User: The target is Ribosomal protein eL8/eL30/eS12/Gadd45 domain-containing protein, from Archaea.

Target sequence: MERVKKAIEEGRAQFGAKQSIEAMKNRNAEIVVVAKDSPEFKSAQYYQQAGGVEIITLDRSEDIRTFCKKPFKISMLVVLKTKKANKADKDEK

Starting minibinder: SEEEREIAELEEKLLALLERISPREAEEVRDMIREFARGMEGYEHPEYEGPPDSPAGRLAMENNERQYQDSLDIYRDMLKDMYREAAAAAA

All structures and outcomes here come from computation rather than experiment.

What does the binder swap M78G do?

Model: Predicted binding is much weaker. M78, in the binder's third helix, lies against the target's S43, Y46 and Y47, and with glycine there the complex has no reliable pose. Glycine removes the nonpolar side chain and favors helices less, and either could matter. The starting design remains the incumbent.

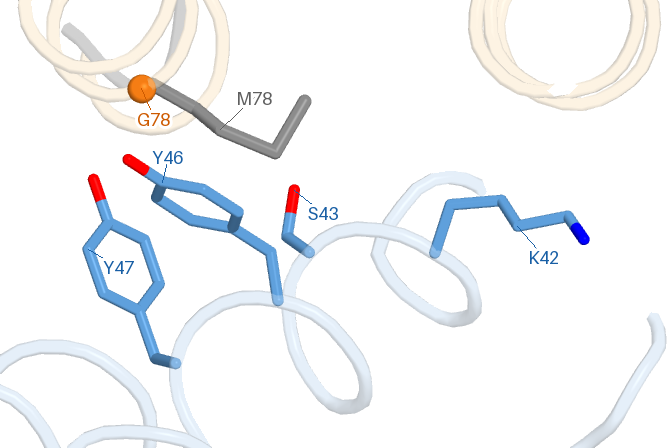
M78G laid onto the incumbent's pose near target S43, Y46 and Y47, with the old side chain gray, the new one orange and target residues blue. Only one of the repeated predictions is pictured each time, with dashes for its possible hydrogen bonds; the description keeps to bonds found in a majority of the models.

User: What about G39S/E85S?

Model: Predicted binding is about the same, so the incumbent stays. In the second helix, G39 only grazes target D37 and P39, whereas serine rests against P39. In the third, S85 loses the hydrogen bond E85 makes to target Y46. Binder D73 also gains a salt bridge to target K18. These changes may be minor or may cancel.

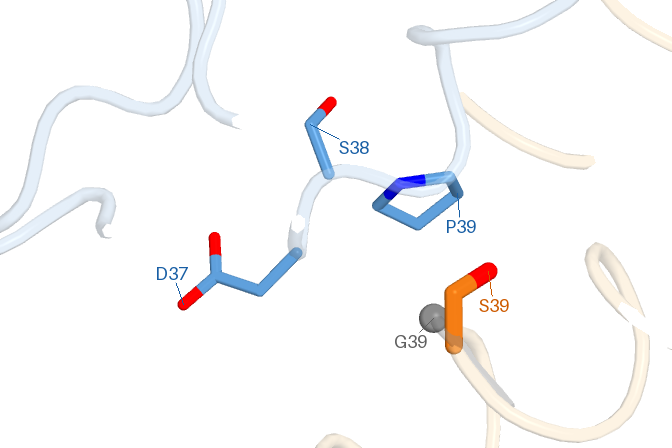
G39S beside target D37, S38 and P39.

User: And D70I/M78K?

Model: This pair makes predicted binding much weaker, with no dependable placement on the target. The swaps remove a third-helix aspartate lying against target K18 and put a charge where methionine meets the target's tyrosines. Both look chemically unfavorable, but their effects can't be separated.

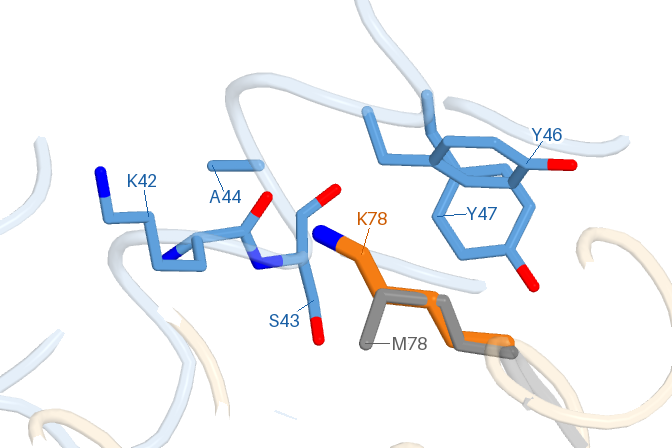
M78K laid onto the incumbent's pose near target S43, Y46 and Y47.

User: How does I74Y/E85F fare?

Model: Much weaker binding is predicted, and the pose is uncertain. I74, in the third helix, nestles against target A17, I21 and E40, where a tyrosine may be too bulky. Phenylalanine at 85 cannot keep the hydrogen bond to target Y46. Since trial 2 tolerates losing that bond, I74Y is the likelier cause, though it isn't tested alone.

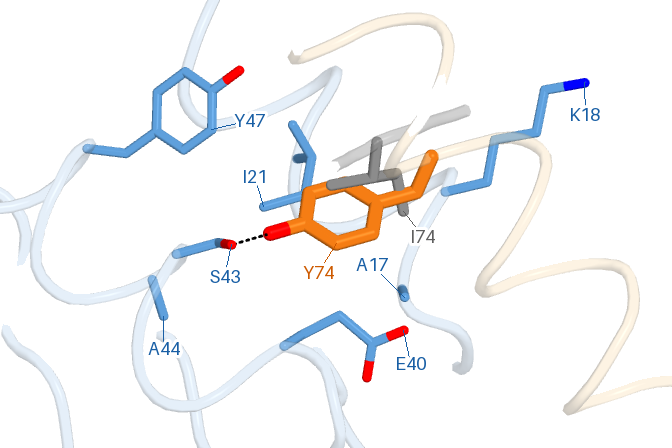
I74Y among target A17, K18, I21, E40 and Y47.

User: What happens with F36L/D81W?

Model: The prediction is much weaker binding. Leucine in the second helix still touches target P39, as F36 does. In the third helix, D81 lies against target Y46 and hydrogen-bonds to Y47, while tryptophan contacts K25 and Y47 without that bond. The lost bond or the smaller surface against the proline could be responsible. Binder D73 gains its salt bridge to target K18, evidently without compensating.

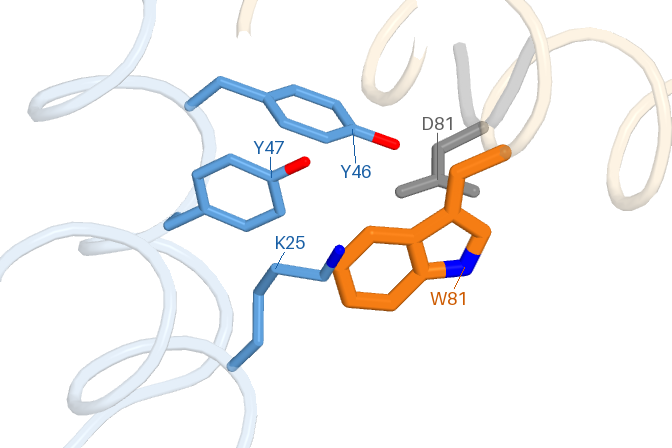
D81W near target K25, Y46 and Y47.

User: What does D73K do by itself?

Model: It leaves predicted binding much weaker, with no trustworthy pose. The incumbent's D73, in the third helix, only brushes target K18, but the swap puts a positive charge near that lysine. Repulsion is a plausible explanation, suggesting that charge matters even where contact is light.

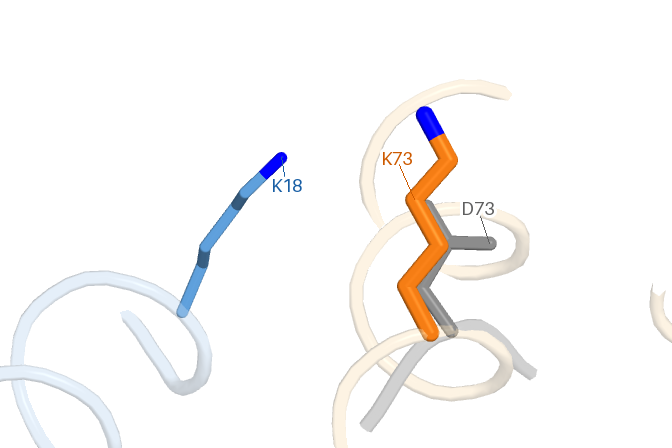
D73K laid onto the incumbent's pose beside target K18.

User: And M78V/D81F?

Model: Predicted binding is weaker. Where methionine spans target S43, Y46 and Y47, the shorter valine reaches only Y47. Phenylalanine at 81 just skims Y46 and lacks the aspartate's hydrogen bond to Y47. Both swaps thin the contact with the tyrosines, so either may contribute.

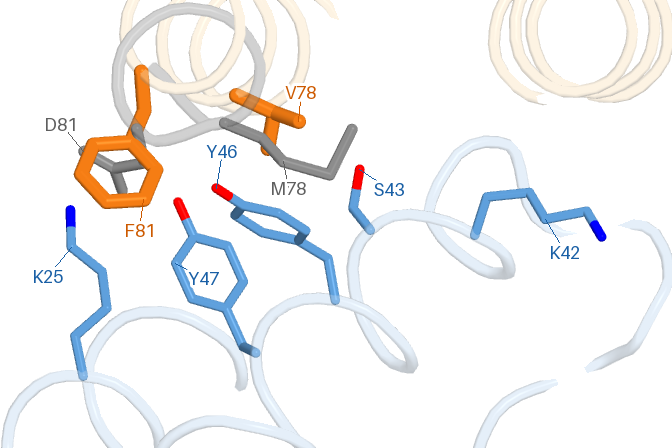
M78V/D81F near target S43, Y46 and Y47.

User: What comes of G50H?

Model: Predicted binding is stronger, and this variant becomes the incumbent. Position 50 is in a binder loop, and neither glycine nor histidine makes lasting contact with the target. Binder D73 gains the salt bridge to target K18, but that also appears in trials 2 and 5 without improvement. The contacts don't clearly explain the gain.

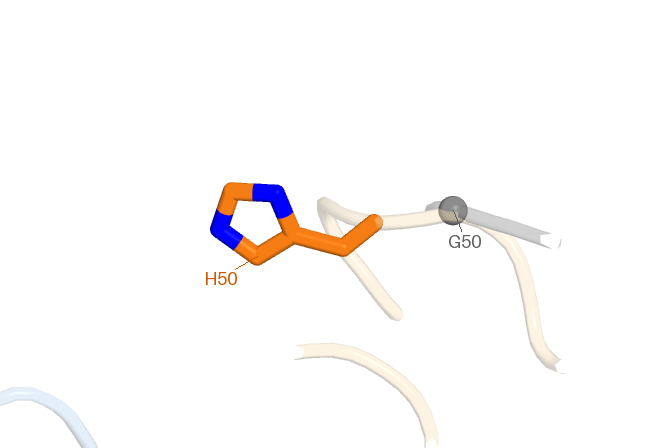
G50H, with no target residue close enough to be drawn.

User: With H50 in place, what does M78G do?

Model: Predicted binding is again much weaker, and no convincing pose emerges. The loop histidine doesn't make up for removing the methionine from target S43, Y46 and Y47. The incumbent keeps M78.

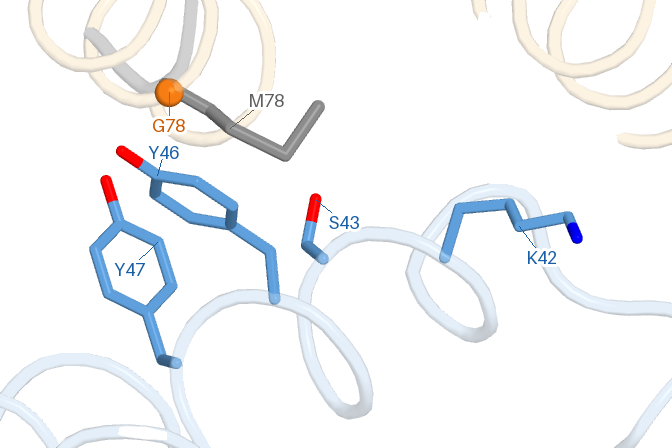
M78G laid onto the incumbent's pose near target K42, S43, Y46 and Y47.

User: How about G39W/D70Y?

Model: The pair gives much weaker predicted binding and an unresolved pose. Binder G39 sits at the fringe of target D37, S38 and P39, where tryptophan might crowd the surface. In this incumbent, D70 forms a salt bridge with target K18, which tyrosine cannot replace. Either loss of fit could account for the result.

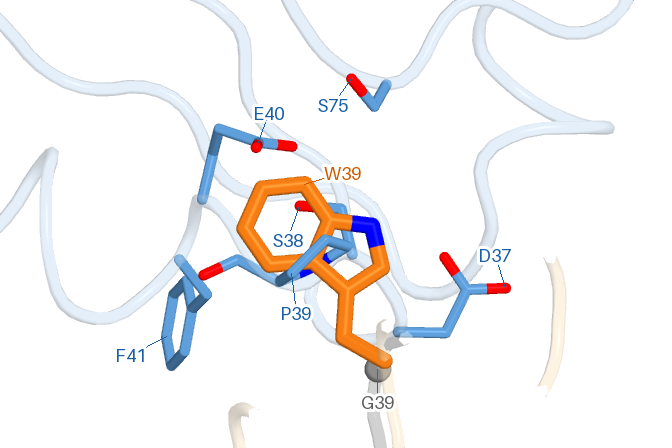
G39W laid onto the incumbent's pose near target D37, S38, P39 and E40.

User: And G39I/Q67K?

Model: Binding is predicted to be much weaker, with no reliable arrangement of the partners. Isoleucine adds branched bulk beside target D37, S38 and P39. Q67, in the third helix, hydrogen-bonds to the backbone of target K73, and lysine may disturb that bond while bringing like charges together. Neither swap can be singled out.

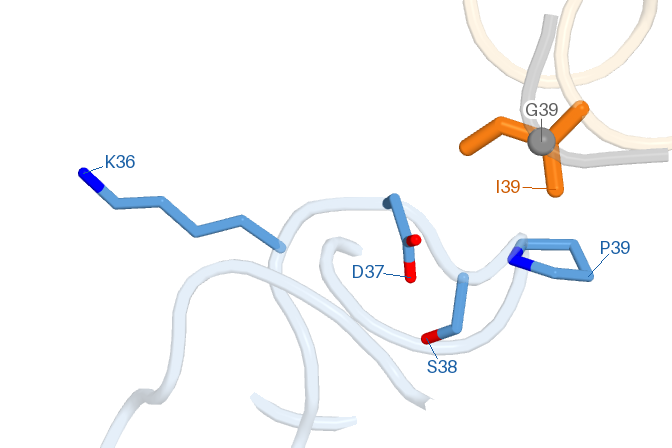
G39I laid onto the incumbent's pose near target K36, D37, S38 and P39.

User: What is the effect of D70E?

Model: Predicted binding is much weaker, although the charge is unchanged. Aspartate pairs with target K18, whereas the longer glutamate lies against target K73 and forms its salt bridge there. Binder D73 also loses its bridge to K18, and binder E85 its hydrogen bond to target Y46. Side-chain length seems to matter here as well as charge.

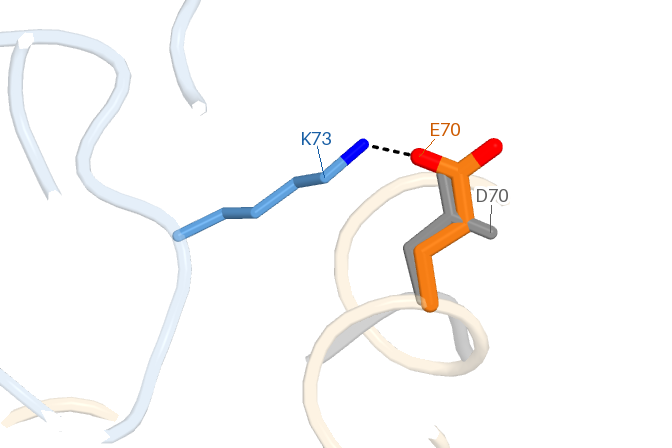
D70E beside target K73, with the incumbent laid onto the new pose.

User: What about F36A/Y43F?

Model: Predicted binding comes out much weaker, and the binder's position is uncertain. Both second-helix rings lie against target P39 in the incumbent. Alanine removes one ring, and phenylalanine strips the hydroxyl from the other. Aromatic faces pack well on proline, so the missing ring is a plausible cause, but the hydroxyl may count too.

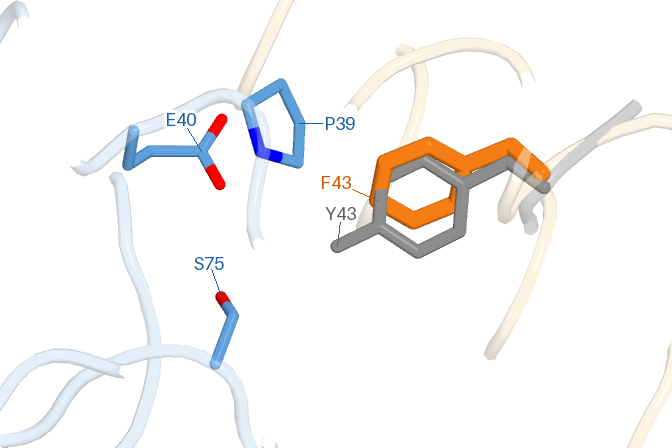
Y43F laid onto the incumbent's pose near target P39, E40 and S75.

User: And F36W?

Model: Stronger binding is predicted, making this the incumbent, now with W36 and H50. Tryptophan rests on target P39 as phenylalanine does. Binder Y43 gains a hydrogen bond to target E40, while binder S71 loses contact with P39. The broader ring may cover the proline better, which fits the weaker predictions for the pairs containing leucine or alanine here.

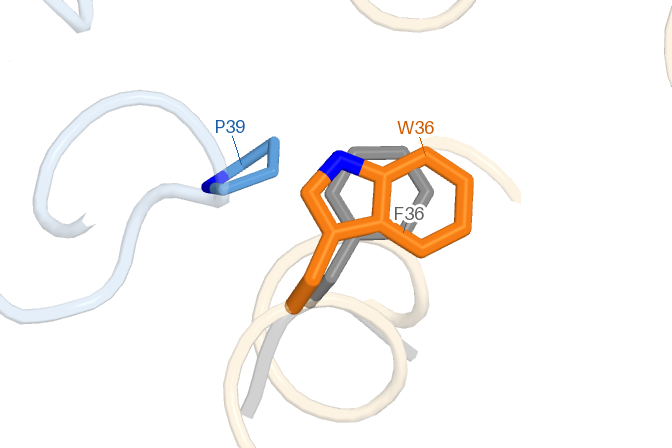
F36W against target P39.

User: How does N63D/S71M do?

Model: It yields much weaker predicted binding. Both sites are in the third helix. Aspartate at 63 keeps the contact with target F72, while methionine at 71 presses against target P39 and E40 in place of serine's hydrogen bond to E40. Binder Y43 trades its contacts with P39 and E40 for target K73, binder L59 leaves target P71, and binder I74 picks up target K18. Disrupted bonding around E40 may be the cost, though N63D could contribute.

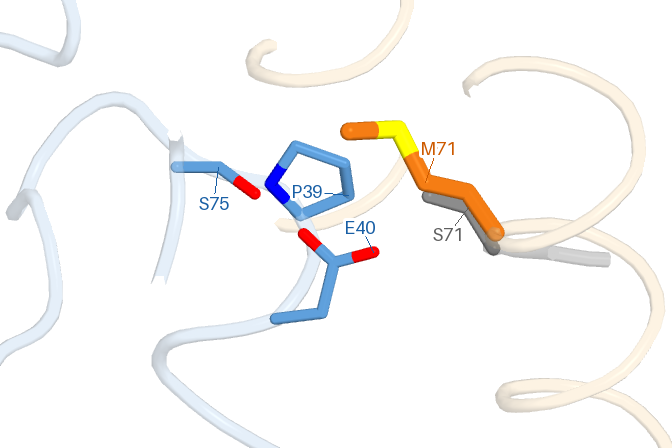
S71M near target P39, E40 and S75.

User: What does G39A do?

Model: Predicted binding is much weaker. Alanine makes fuller contact with target P39 than glycine, but the pose shifts and binder L59 loses target P71. Even a methyl group may displace the binder here. Size alone isn't the whole explanation, however, since serine is tolerated alongside E85S in the starting design.

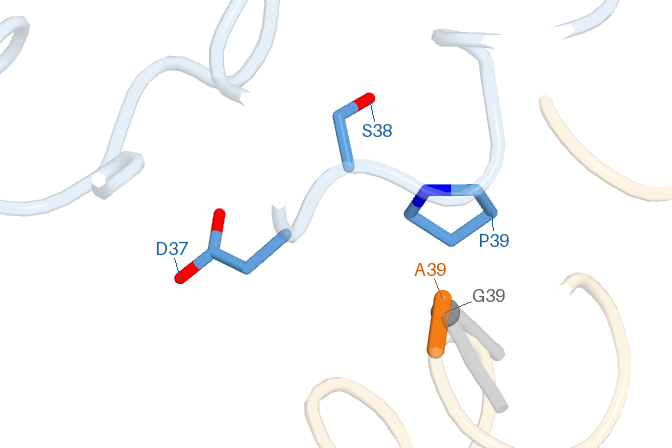
G39A beside target D37, S38 and P39.

User: And E25K/A60E?

Model: Predicted binding is stronger, and the pair joins the incumbent. Binder position 25, in the second helix, has no persistent target contact before or after. In the third helix, A60 has none either, and glutamate only grazes target P71. The contacts don't account for the gain, and neither swap can be credited alone.

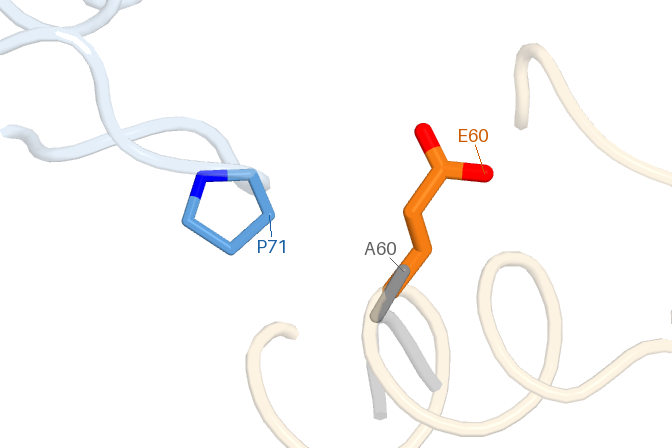
A60E near target P71.

User: Which design is best overall?

Model: The one carrying E25K/F36W/G50H/A60E. Its predicted binding is much stronger than the starting design's, and its interface is modelled with confidence.

Best design: SEEEREIAELEEKLLALLERISPRKAEEVRDMIREWARGMEGYEHPEYEHPPDSPAGRLEMENNERQYQDSLDIYRDMLKDMYREAAAAAA

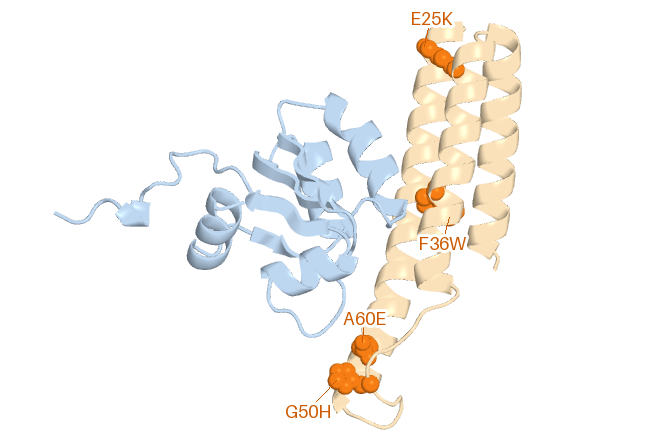
The whole final complex, with the target pale blue, the binder pale orange and side chains that differ from the start as orange spheres.

User: What does this target want from a binder?

Model: The predictions favor large nonpolar side chains at two patches. Target P39 is covered by binder W36, M40 and Y43, with tryptophan preferred to phenylalanine at 36. Target S43, Y46 and Y47 suit a long, uncharged side chain like binder M78, supported by M82 and by D81's hydrogen bond to Y47. Nearby, the branched binder I74 fits against target A17 and I21.

They also favor well-placed polar groups: short acidic side chains at binder 70 and 73 for target K18, hydroxyls at binder 43 and 71 for target E40, and amides at binder 63 and 67 for the backbone of target K73. Binder L59 on target P71 and F72, and binder M32 and E35 on target K42, extend the interface, though none is swapped in these trials.

The predictions argue against removing the side chain at binder 78, putting lysine at 73, lengthening the acid at 70, or replacing G39 with a nonpolar residue. Aromatics at 74 and 81 and a smaller side chain at 36 also look unfavorable, though that evidence comes only from paired swaps.